# Redesigning a Minibinder for MarR, One Substitution Set at a Time

The target is the regulatory protein MarR from Thermodesulfobacteriota; the sequence shown may be one domain of it.

Target sequence: MQTKDVIRFEQDSPIRRISRLSRLNMNSLAGPISAIGIARGTFPFVMEVLCREGVIQEDLSRLLSIDRAATARALKRLERDGLIERREDPADRRGKHVFPTDRTRDLCGDILGILTQQKEALFNGFDEGERALFLRMLDRVIDNMGAPTSP

Starting binder sequence: GRSDFMYMVELIDLMLAAARIVSKFNPELGKELSEIAKRGMKGGPKNVEEYFKEVIEELKKHADNPRVREIIEELEREFEKAKKKYEASR

Co-folded model of the target and the binder:
């Protein structure tokens, strides 16, 4: 690693690079996801509900780092669109459990196809070693940010 | 625990990774594996295991190649991990 490469790649802050990638990724998914009937901005909730059927609504806000009011609005929209159901927990009156509907389950193949095309675009021009290295480095960064916090 | 959807995602991703690796030395086989994975996506979570096993069986037809045998071994190892997590959540 040459000194000029170390200095050069710090010019456009790593934090700014991560933010830009996140925005570009979500923007490129917006059209295809909307075309299969999932309202703009609600896709992260659909994904989380598919991954964790029966998740408590409060936990969705925490898991996605999205405030409680925005979470409630997204879930109301998804419920109105027939993509989720919310059920009361008799043992915990403060928590509603969120489930995908059959309509959402029927979209699984389409969702996965869209995500697969996005991954192909993301790694366009990468060989398999570069792809694996990038993913390994990304996991290291994620682990640094997800390390146990002080109380 | 793993939902039906996450199990489907894991198995499809394994099939597609195998297809990409194989395509470097046997493009026609790589294309065949990709087509199986696409059918697996359309088949949904209930049927994904059948398509994963189909990928393994197709690879076994080329097991005279040491690289193919290595891919089969890695796929089978990752499949057992994914299946154990999925079954533990049911």
């Amino acid at each position: 690693m040459q000194t000029k490469d170390v200095i050069r790649f710090e010019q456009d802050s790593p934090i700014r690079r991560i933010s830009r990638l996140s925005r570009l990724n979500m923007n490129s998914l917006a059209g295809p996801i909307s075309a299969i009937g999932i309202a703009r901005g609600t896709f992260p909730f659909v994904m989380e509900v598919l991954c964790r059927e029966g998740v408590i609504q409060e936990d969705l806000s925490r898991l996605l780092s999205i405030d409680r009011a925005a979470t409630a609005r997204a879930l109301k929209r998804l419920e109105r669109d027939g993509l989720i159901e919310r059920r009361e927990d008799p043992a915990d009156r403060r928590g509603k459990h969120v489930f995908p509907t059959d309509r959402t389950r029927d979209l699984c193949g389409d969702i996965l196809g869209i995500l697969t095309q996005q991954k192909e675009a993301l790694f366009n021009g990468f060989d398999e070693g570069e792809r694996a290295l990038f993913l390994r480095m990304l996991d290291r960064v994620i682990d640094n940010m997800g390390a146990p916090t002080s109380p | 625990g793993r939902s039906d959807f996450m199990y489907m995602v894991e198995l499809i991703d394994l099939m597609l990774a195998a297809a990409r690796i194989v395509s470097k030395f046997n493009p026609e086989l790589g294309k065949e594996l990709s087509e199986i994975a696409k059918r697996g996506m359309k088949g949904g979570p209930k049927n994904v295991e059948e398509y994963f096993k189909e990928v393994i069986e197709e690879l076994k037809k080329h097991a005279d190649n040491p690289r193919v045998r290595e891919i089969i071994e890695e796929l089978e190892r990752e499949f057992e991990k994914a299946k154990k997590k999925y079954e533990a959540s049911r």

Every structure and every binding effect described here is a computed estimate that only experiments could confirm.

## M8F/M41I

The starting design is the first reference. Its Met8, on helix 1, lies against target Cys108 and Leu112, and its Met41, on helix 2, against Leu112 and Thr116. What happens when Met8 becomes Phe and Met41 becomes Ile?

The M8F/M41I design is predicted to bind more tightly, so it becomes the reference. Phe8 keeps both of Met8's contacts and adds Gly109, and Ile41 also reaches Gly109 while holding on to Leu112 and Thr116. Nearby, Phe5 gains Ile111 and Pro45 gains Cys108, though Leu16 loses its contact with Thr116. A likely reason is that a flat aromatic ring covers this nonpolar patch better than a flexible Met does, but the two substitutions are not tested apart.

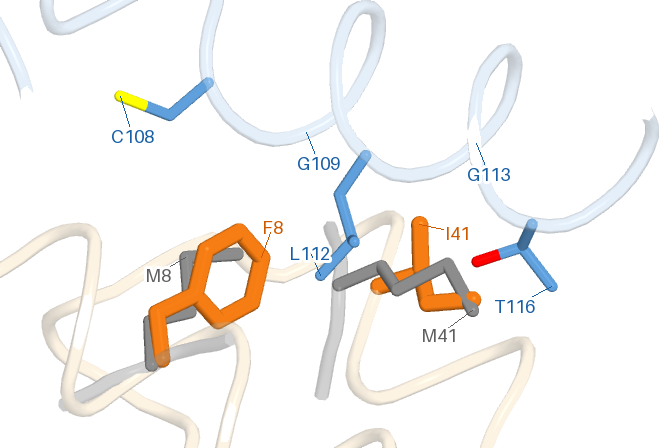
Close-up of M8F and M41I, with the old side chains gray, the new ones orange and target residues Cys108, Gly109, Leu112, Gly113 and Thr116 blue. Only one of the repeated predictions is pictured each time, with dashes for its possible hydrogen bonds; some don't hold up in repeat predictions, and the text doesn't count them.

## L16F/R20K/I41Q

Three helix positions change together: Leu16 to Phe, Arg20 to Lys, and Ile41 to Gln. Arg20 sits against target Glu128 and Arg131 and forms a salt bridge with Glu128. Can Lys and Gln do the work of Arg and Ile?

This design is predicted to bind more weakly, and the reference stays. Lys20 keeps the salt bridge but not the broader contact with Glu128 and Arg131. Gln41 hydrogen-bonds to the backbone of Gly109, yet it no longer meets Thr116. Phe16 finds no lasting contact, and Asp13 loses its salt bridge with Lys119. Asp4 does gain a salt bridge with Arg105 and a backbone hydrogen bond to Glu53. One plausible reason for the loss is that polar Gln suits a largely nonpolar site less well than Ile.

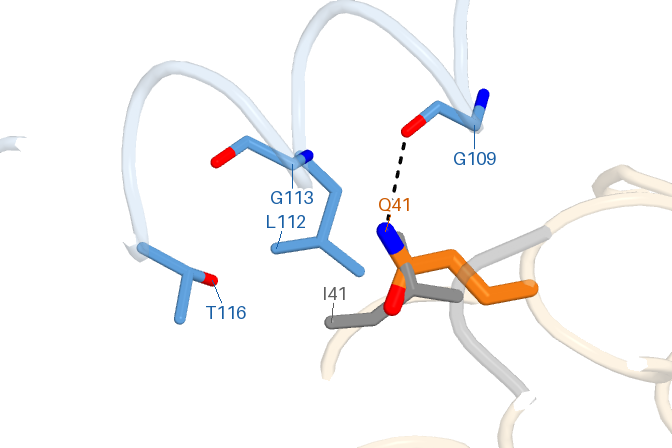
Close-up of I41Q with target residues Gly109, Leu112, Gly113 and Thr116.

## D13E/P45K

Asp13, on helix 1, forms a salt bridge with target Lys119, while Pro45, on helix 3, rests against Cys108. Does it matter if Asp13 becomes the longer Glu and Pro45 becomes Lys?

The combination is strongly disfavored by the calculation, so the reference is unchanged. Glu13 still pairs with Lys119, which makes that contact a poor explanation for the drop. Lys45, however, gives up Cys108 and ends up near Arg105, which is also positive. Phe5 loses Ile111 as well, while Ile21 gains a contact with Glu128. Repulsion between Lys45 and Arg105 may contribute, although D13E has not been ruled out.

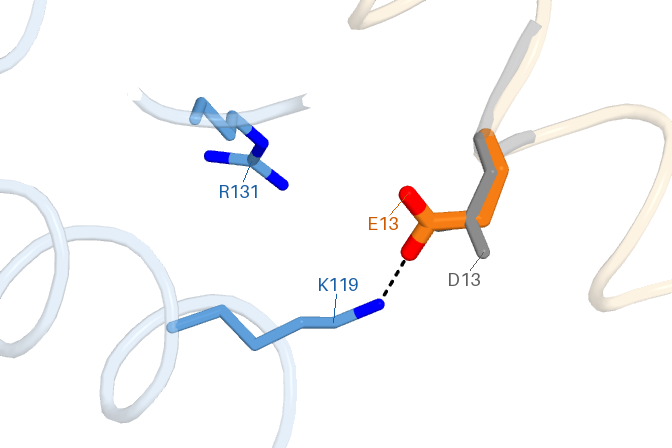
Close-up of D13E with target residues Lys119 and Arg131.

## F5M/M6K

Phe5 reaches into a pocket lined by target Met47, Leu50, Cys51, Cys108 and Ile111, and its neighbor Met6 touches Cys51. Would Met at 5 and Lys at 6 serve as well?

They are computed to be very unfavorable, and the reference carries on. The model does not settle on a reliable arrangement for this complex, so the new contacts cannot be compared with the old. A reasonable inference is that losing the aromatic ring, placing a charge beside Cys51, or both, undermines a nonpolar part of the interface.

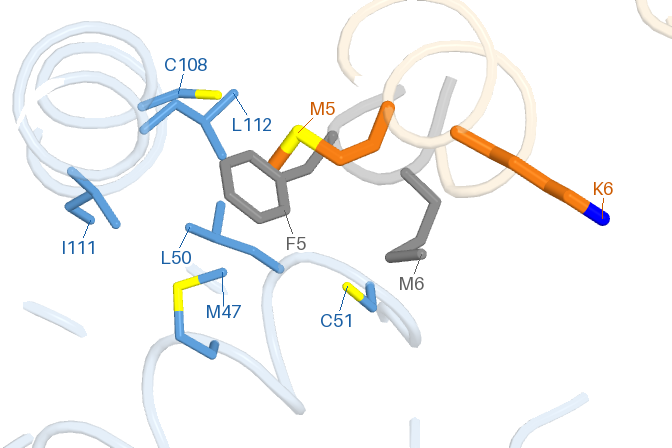
Close-up of F5M and M6K with target residues Met47, Leu50, Cys51, Cys108, Ile111 and Leu112.

## S3A/M6L/R20Y

Ser3 lies in the loop before helix 1, where its side chain hydrogen-bonds to the backbone of target Leu50. How does the binder fare with Ala at 3, Leu at 6 and Tyr at 20?

This design is predicted to bind far more weakly, leaving the reference in place. Its binding arrangement is too uncertain to show where each new side chain goes. The chemistry still offers a clue: Ala has no hydroxyl to replace that of Ser3, and neutral Tyr cannot form Arg20's salt bridge with Glu128. Which of the three substitutions matters most remains unknown.

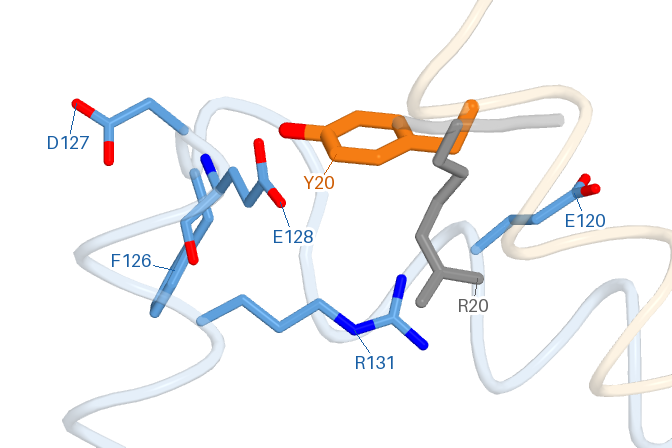
Close-up of R20Y with target residues Glu120, Phe126, Asp127, Glu128 and Arg131.

## S3I/R20Q/I41V

Here Ser3 becomes Ile, Arg20 becomes Gln, and Ile41 becomes the slightly smaller Val. Is this gentler at position 41, and is that enough?

The set is heavily disfavored by the calculation; the reference holds. Once more the modelled complex gives no trustworthy contacts. Gln20 is uncharged, so the loss of the salt bridge with Glu128 is a sensible suspect. Ile3 also lacks the polar group that Ser3 uses at Leu50, and the small trim at 41 cannot be judged in this company.

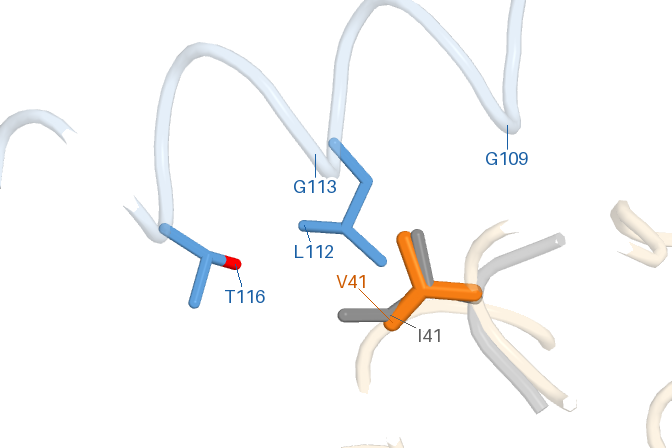
Close-up of I41V with target residues Gly109, Leu112, Gly113 and Thr116.

## V9A/S34K/N65D

Val9, on helix 1, touches target Leu112. Ser34, on helix 2, and Asn65, in a loop, have no lasting contact with the target. What do Ala9, Lys34 and Asp65 bring?

Together they are computed to be favorable, and this design becomes the reference. The smaller Ala9 still meets Leu112, and Phe5 now reaches Leu112 too. Lys34 forms a salt bridge with Glu120, while Asp65 remains clear of the target. The new pairing of opposite charges may help, but nothing here separates it from the other two substitutions.

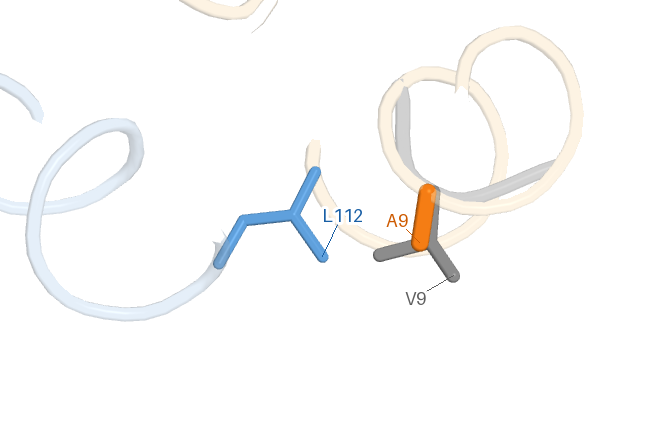
Close-up of V9A with target residue Leu112.

## D4E/L11A

Asp4, at the start of helix 1, sits near target Glu53, which carries the same negative charge. Leu11 makes no lasting contact with the target. Does lengthening the acid at 4 and shortening the side chain at 11 change anything?

The predicted binding is essentially unchanged, so the reference is kept. Glu4 only grazes Glu53 and Arg105, and Ala11 is as far from the interface as Leu11 was. Phe5 loses its contact with Leu112. With so little altered at the interface, a flat result is unsurprising, though small opposing effects could also cancel.

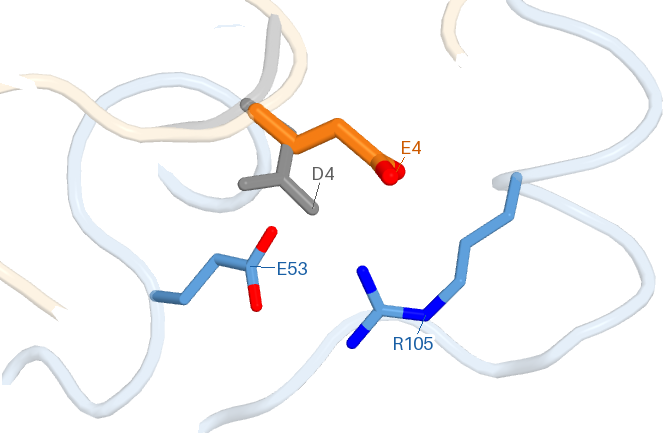
Close-up of D4E with target residues Glu53 and Arg105.

## K24I/P45F

Lys24, far along helix 1, just grazes target Glu128, and Pro45 rests against Cys108. Might two bulkier nonpolar side chains, Ile24 and Phe45, grip better?

This design is predicted to bind far more weakly, and the reference does not move. On their own terms both substitutions add contact: Ile24 lies against Glu128, and Phe45 touches Leu112 as well as Cys108. But Phe8 loses both Cys108 and Gly109. The larger Phe45 perhaps competes with Phe8 for the same surface, so new contact in one place may cost more in another.

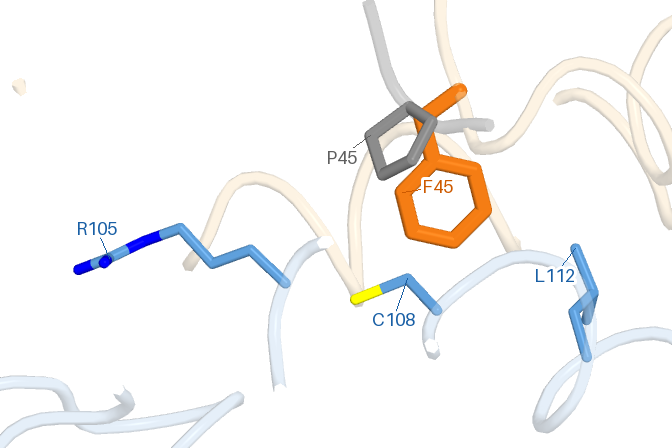
Close-up of P45F with target residues Arg105, Cys108 and Leu112.

## R20A/I41T

How much do Arg20 and Ile41 contribute if they are cut back to Ala and Thr?

The pair is computed to be unfavorable, and the reference remains. Ala20 has no lasting contact with the target, so both the salt bridge with Glu128 and the contact with Arg131 disappear. Thr41 keeps Leu112 but loses Gly109 and Thr116. The simplest inference is lost charge pairing at one site and lost nonpolar surface at the other, in unknown proportions.

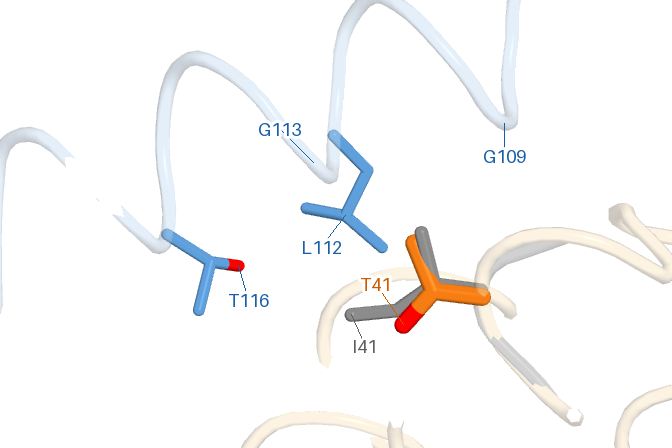
Close-up of I41T with target residues Gly109, Leu112, Gly113 and Thr116.

## R2K/F5Y/I41R

Arg2, in the leading loop, lightly touches target Glu53. Lys2 keeps its charge, Tyr5 keeps the ring of Phe5 but adds a hydroxyl, and Arg41 puts a long charged chain where Ile41 was. Can the interface absorb all three?

The calculation strongly disfavors this design, and the reference is retained. No dependable set of contacts emerges from the model. Arg41 is a likely problem, since it brings a positive charge to a site where Ile41 meets Leu112, but the part played by Tyr5 cannot be separated out.

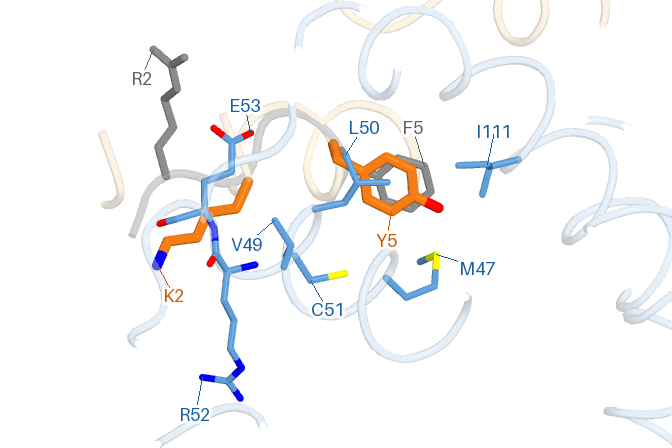
Close-up of F5Y and R2K, the variant laid onto the earlier design's pose, with target residues Met47, Val49, Leu50, Cys51, Arg52, Glu53 and Ile111.

## M6A/L11G/E70K

Met6 touches target Cys51, whereas Leu11 and Glu70, on helix 4, have no lasting contact. What follows from Ala6, Gly11 and Lys70?

Hardly anything: predicted binding is about the same, and the reference stands. Ala6 gives up the contact with Cys51, and positions 11 and 70 stay away from the target. The contact made by Met6 may therefore be worth little, unless one of the other substitutions compensates for its loss.

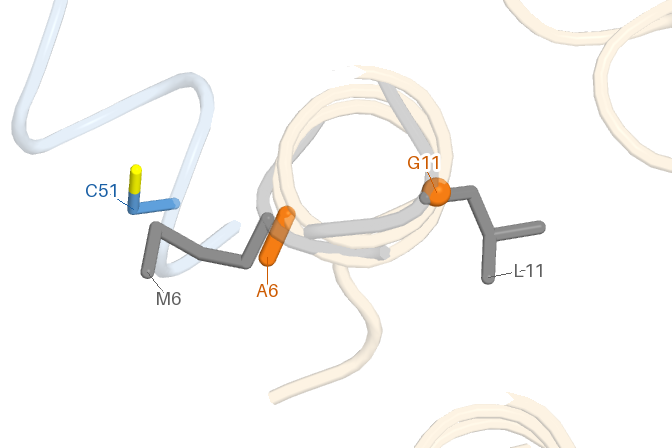
Close-up of M6A and L11G with target residue Cys51.

## K38E/L59A/E70K

None of these residues has a lasting contact with the target: Lys38 is on helix 2, Leu59 on helix 3 and Glu70 on helix 4. Can Glu38, Ala59 and Lys70 matter from there?

The design is predicted to bind more tightly and takes over as the reference. The contacts do not explain why. All three positions remain away from the target, and the one recorded change is a loss, that of Lys34's salt bridge with Glu120. An effect within the binder itself is possible, but it is not shown.

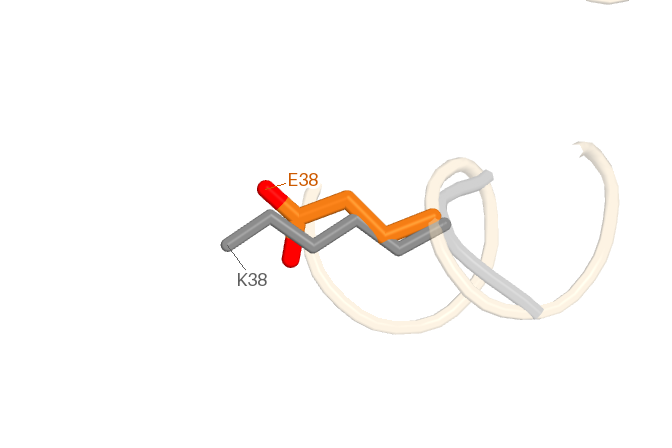
Close-up of K38E, where no target residue is close enough to be drawn.

## F8Y/D13E/R20K

This design gives Phe8 a hydroxyl by making it Tyr, lengthens Asp13 to Glu, and replaces Arg20 with Lys. Are such conservative swaps harmless?

They are predicted to weaken binding, so the reference is unchanged. Glu13 pairs with both Lys119 and Arg131, an apparent gain. Against that, Tyr8 loses Gly109, Ile41 loses Gly109 too, and Lys20 makes only slight contact with Phe126 and Glu128. The weaker hold at position 20 may outweigh the extra pairing at 13, though the substitutions are not separated.

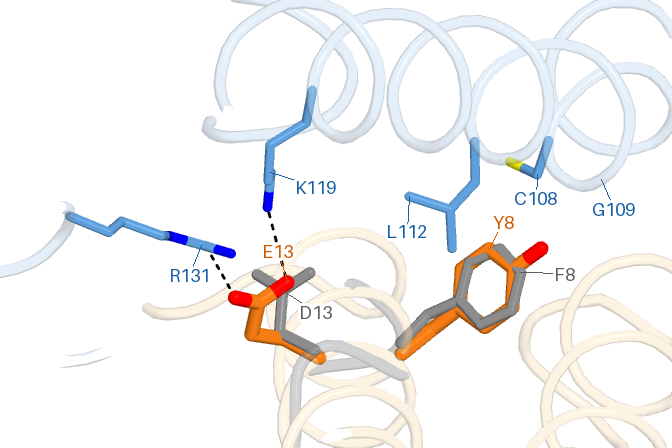
Close-up of F8Y and D13E with target residues Cys108, Gly109, Leu112, Lys119 and Arg131.

## D4N/F8A/I21L

Ile21, on helix 1, rests against target Glu128. What if it becomes Leu while Asp4 becomes Asn and Phe8 is cut down to Ala?

The result is computed to be highly unfavorable, and the reference persists. Leu21 keeps its contact with Glu128. Ala8, however, loses Cys108, Gly109 and Leu112, and Asn4 has no lasting contact. Ala9 also lets go of Leu112 and Ile41 of Gly109, while Pro45 gains Leu112. The missing bulk at position 8 is the most likely cause, because it leaves a nonpolar patch less covered.

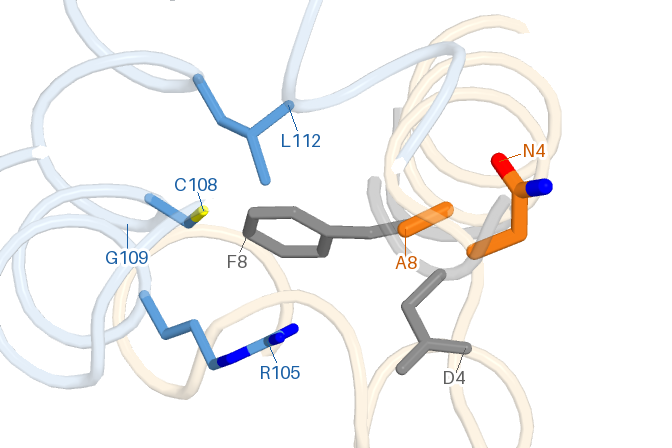
Close-up of F8A and D4N with target residues Arg105, Cys108, Gly109 and Leu112.

## D4E/A17K/E28A

D4E returns, now with Ala17 changed to Lys on helix 1 and Glu28 to Ala on helix 2. Neither Ala17 nor Glu28 has a lasting contact with the target. Does the new company matter?

This design is favored by the calculation and becomes the reference. Glu4 lightly touches Arg105 and is no longer close to Glu53, Lys17 just reaches Glu128, and Ala28 stays clear of the target. Each slight contact brings opposite charges together, which may help a little. Since D4E made no difference alongside L11A, the gain cannot simply be assigned to it.

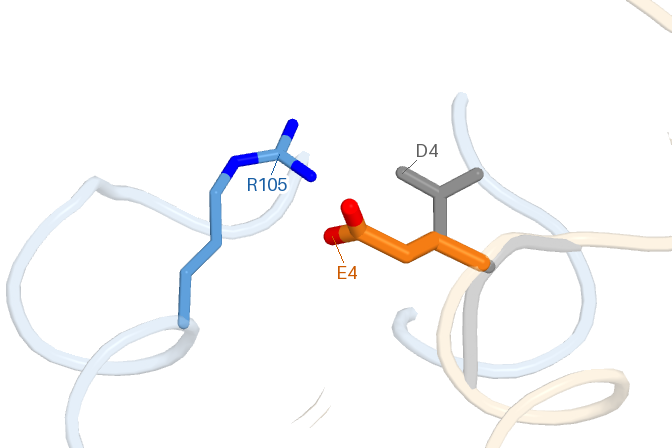
Close-up of D4E with target residue Arg105.

## E4I/F5L

Would a nonpolar Ile at 4 and a smaller, nonaromatic Leu at 5 suit the target?

The pair is predicted to bind far more weakly, and the reference stays put. Leu5 still touches Met47, Leu50 and Cys108 but loses Ile111 and Leu112, while Ile4 has no lasting contact. Arg20 gains a salt bridge with Glu120, evidently without rescuing the design. Leu probably fills less of the pocket than the ring of Phe5.

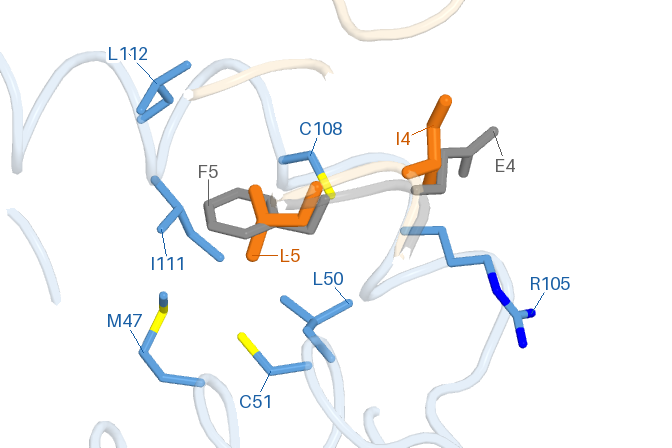
Close-up of F5L and E4I with target residues Met47, Leu50, Cys51, Arg105, Cys108, Ile111 and Leu112.

## K17T/R20N/P45L

Lys17 becomes Thr, Arg20 becomes Asn, and Pro45 becomes Leu. Can a hydrogen bond stand in for a salt bridge?

The design is disfavored by the calculation, and the reference is kept. Asn20 does hydrogen-bond to Glu128, but the salt bridge and the contact with Arg131 are gone, and Thr17 no longer reaches the target. Leu45 touches Arg105 as well as Cys108, and Glu4 gains a salt bridge with Arg105, while Phe5 loses Leu112. The loss of positive charge near Glu128 is a plausible reason.

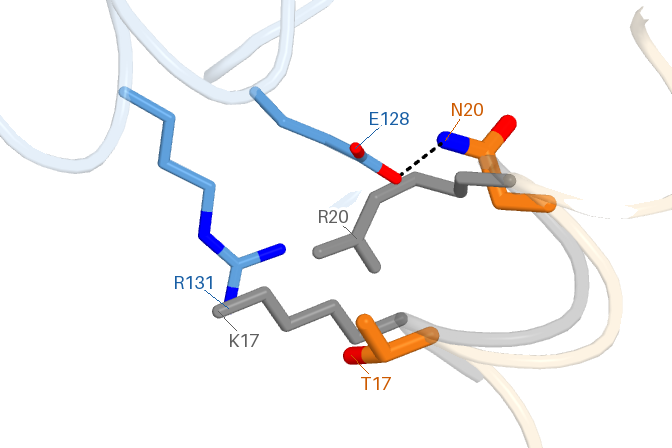
Close-up of R20N and K17T with target residues Glu128 and Arg131.

## The best design

The best design is the reference set by D4E/A17K/E28A, which also carries M8F/M41I, V9A/S34K/N65D and K38E/L59A/E70K. It is predicted to bind far more tightly than the starting design.

Final binder sequence: GRSEFMYFAELIDLMLKAARIVSKFNPALGKELKEIAERGIKGGPKNVEEYFKEVIEEAKKHADDPRVRKIIEELEREFEKAKKKYEASR

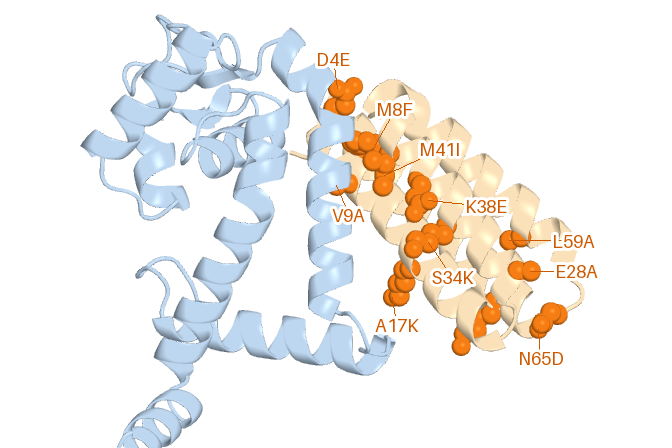
The whole final complex, with the target pale blue, the binder pale orange and the side chains that differ from the start shown as orange spheres.

## What this target wants from a binder

The predictions favor a nonpolar core on helix 1, supported by helix 2. Position 5 wants Phe, against Met47, Leu50, Cys108, Ile111 and Leu112; designs with Met, Tyr or Leu there all fare much worse, though always with other substitutions present. Position 8 also favors Phe, with Tyr and Ala both appearing in weaker designs. Position 41 favors Ile, and polar or charged replacements are best avoided. Small Ala is accepted at 9, beside Leu112.

Around that core, charge matters. Arg is favored at 20, facing Glu128, and no replacement tried there, Lys included, appears in an improved design. An acid at 13 pairs with Lys119; Asp is the safer choice, although Glu keeps the pairing and its own effect is unresolved. Ser3 is worth keeping for its hydrogen bond to Leu50, and Pro45 for its modest fit against Cys108, since Lys, Phe and Leu there all come with losses. Position 6 looks more tolerant, at least of Ala.

Finally, some predicted gains come with substitutions that never touch the target, and some losses come despite added contacts. Counting contacts alone is therefore a poor guide, and substitutions tested together need separate trials before any one of them earns the credit.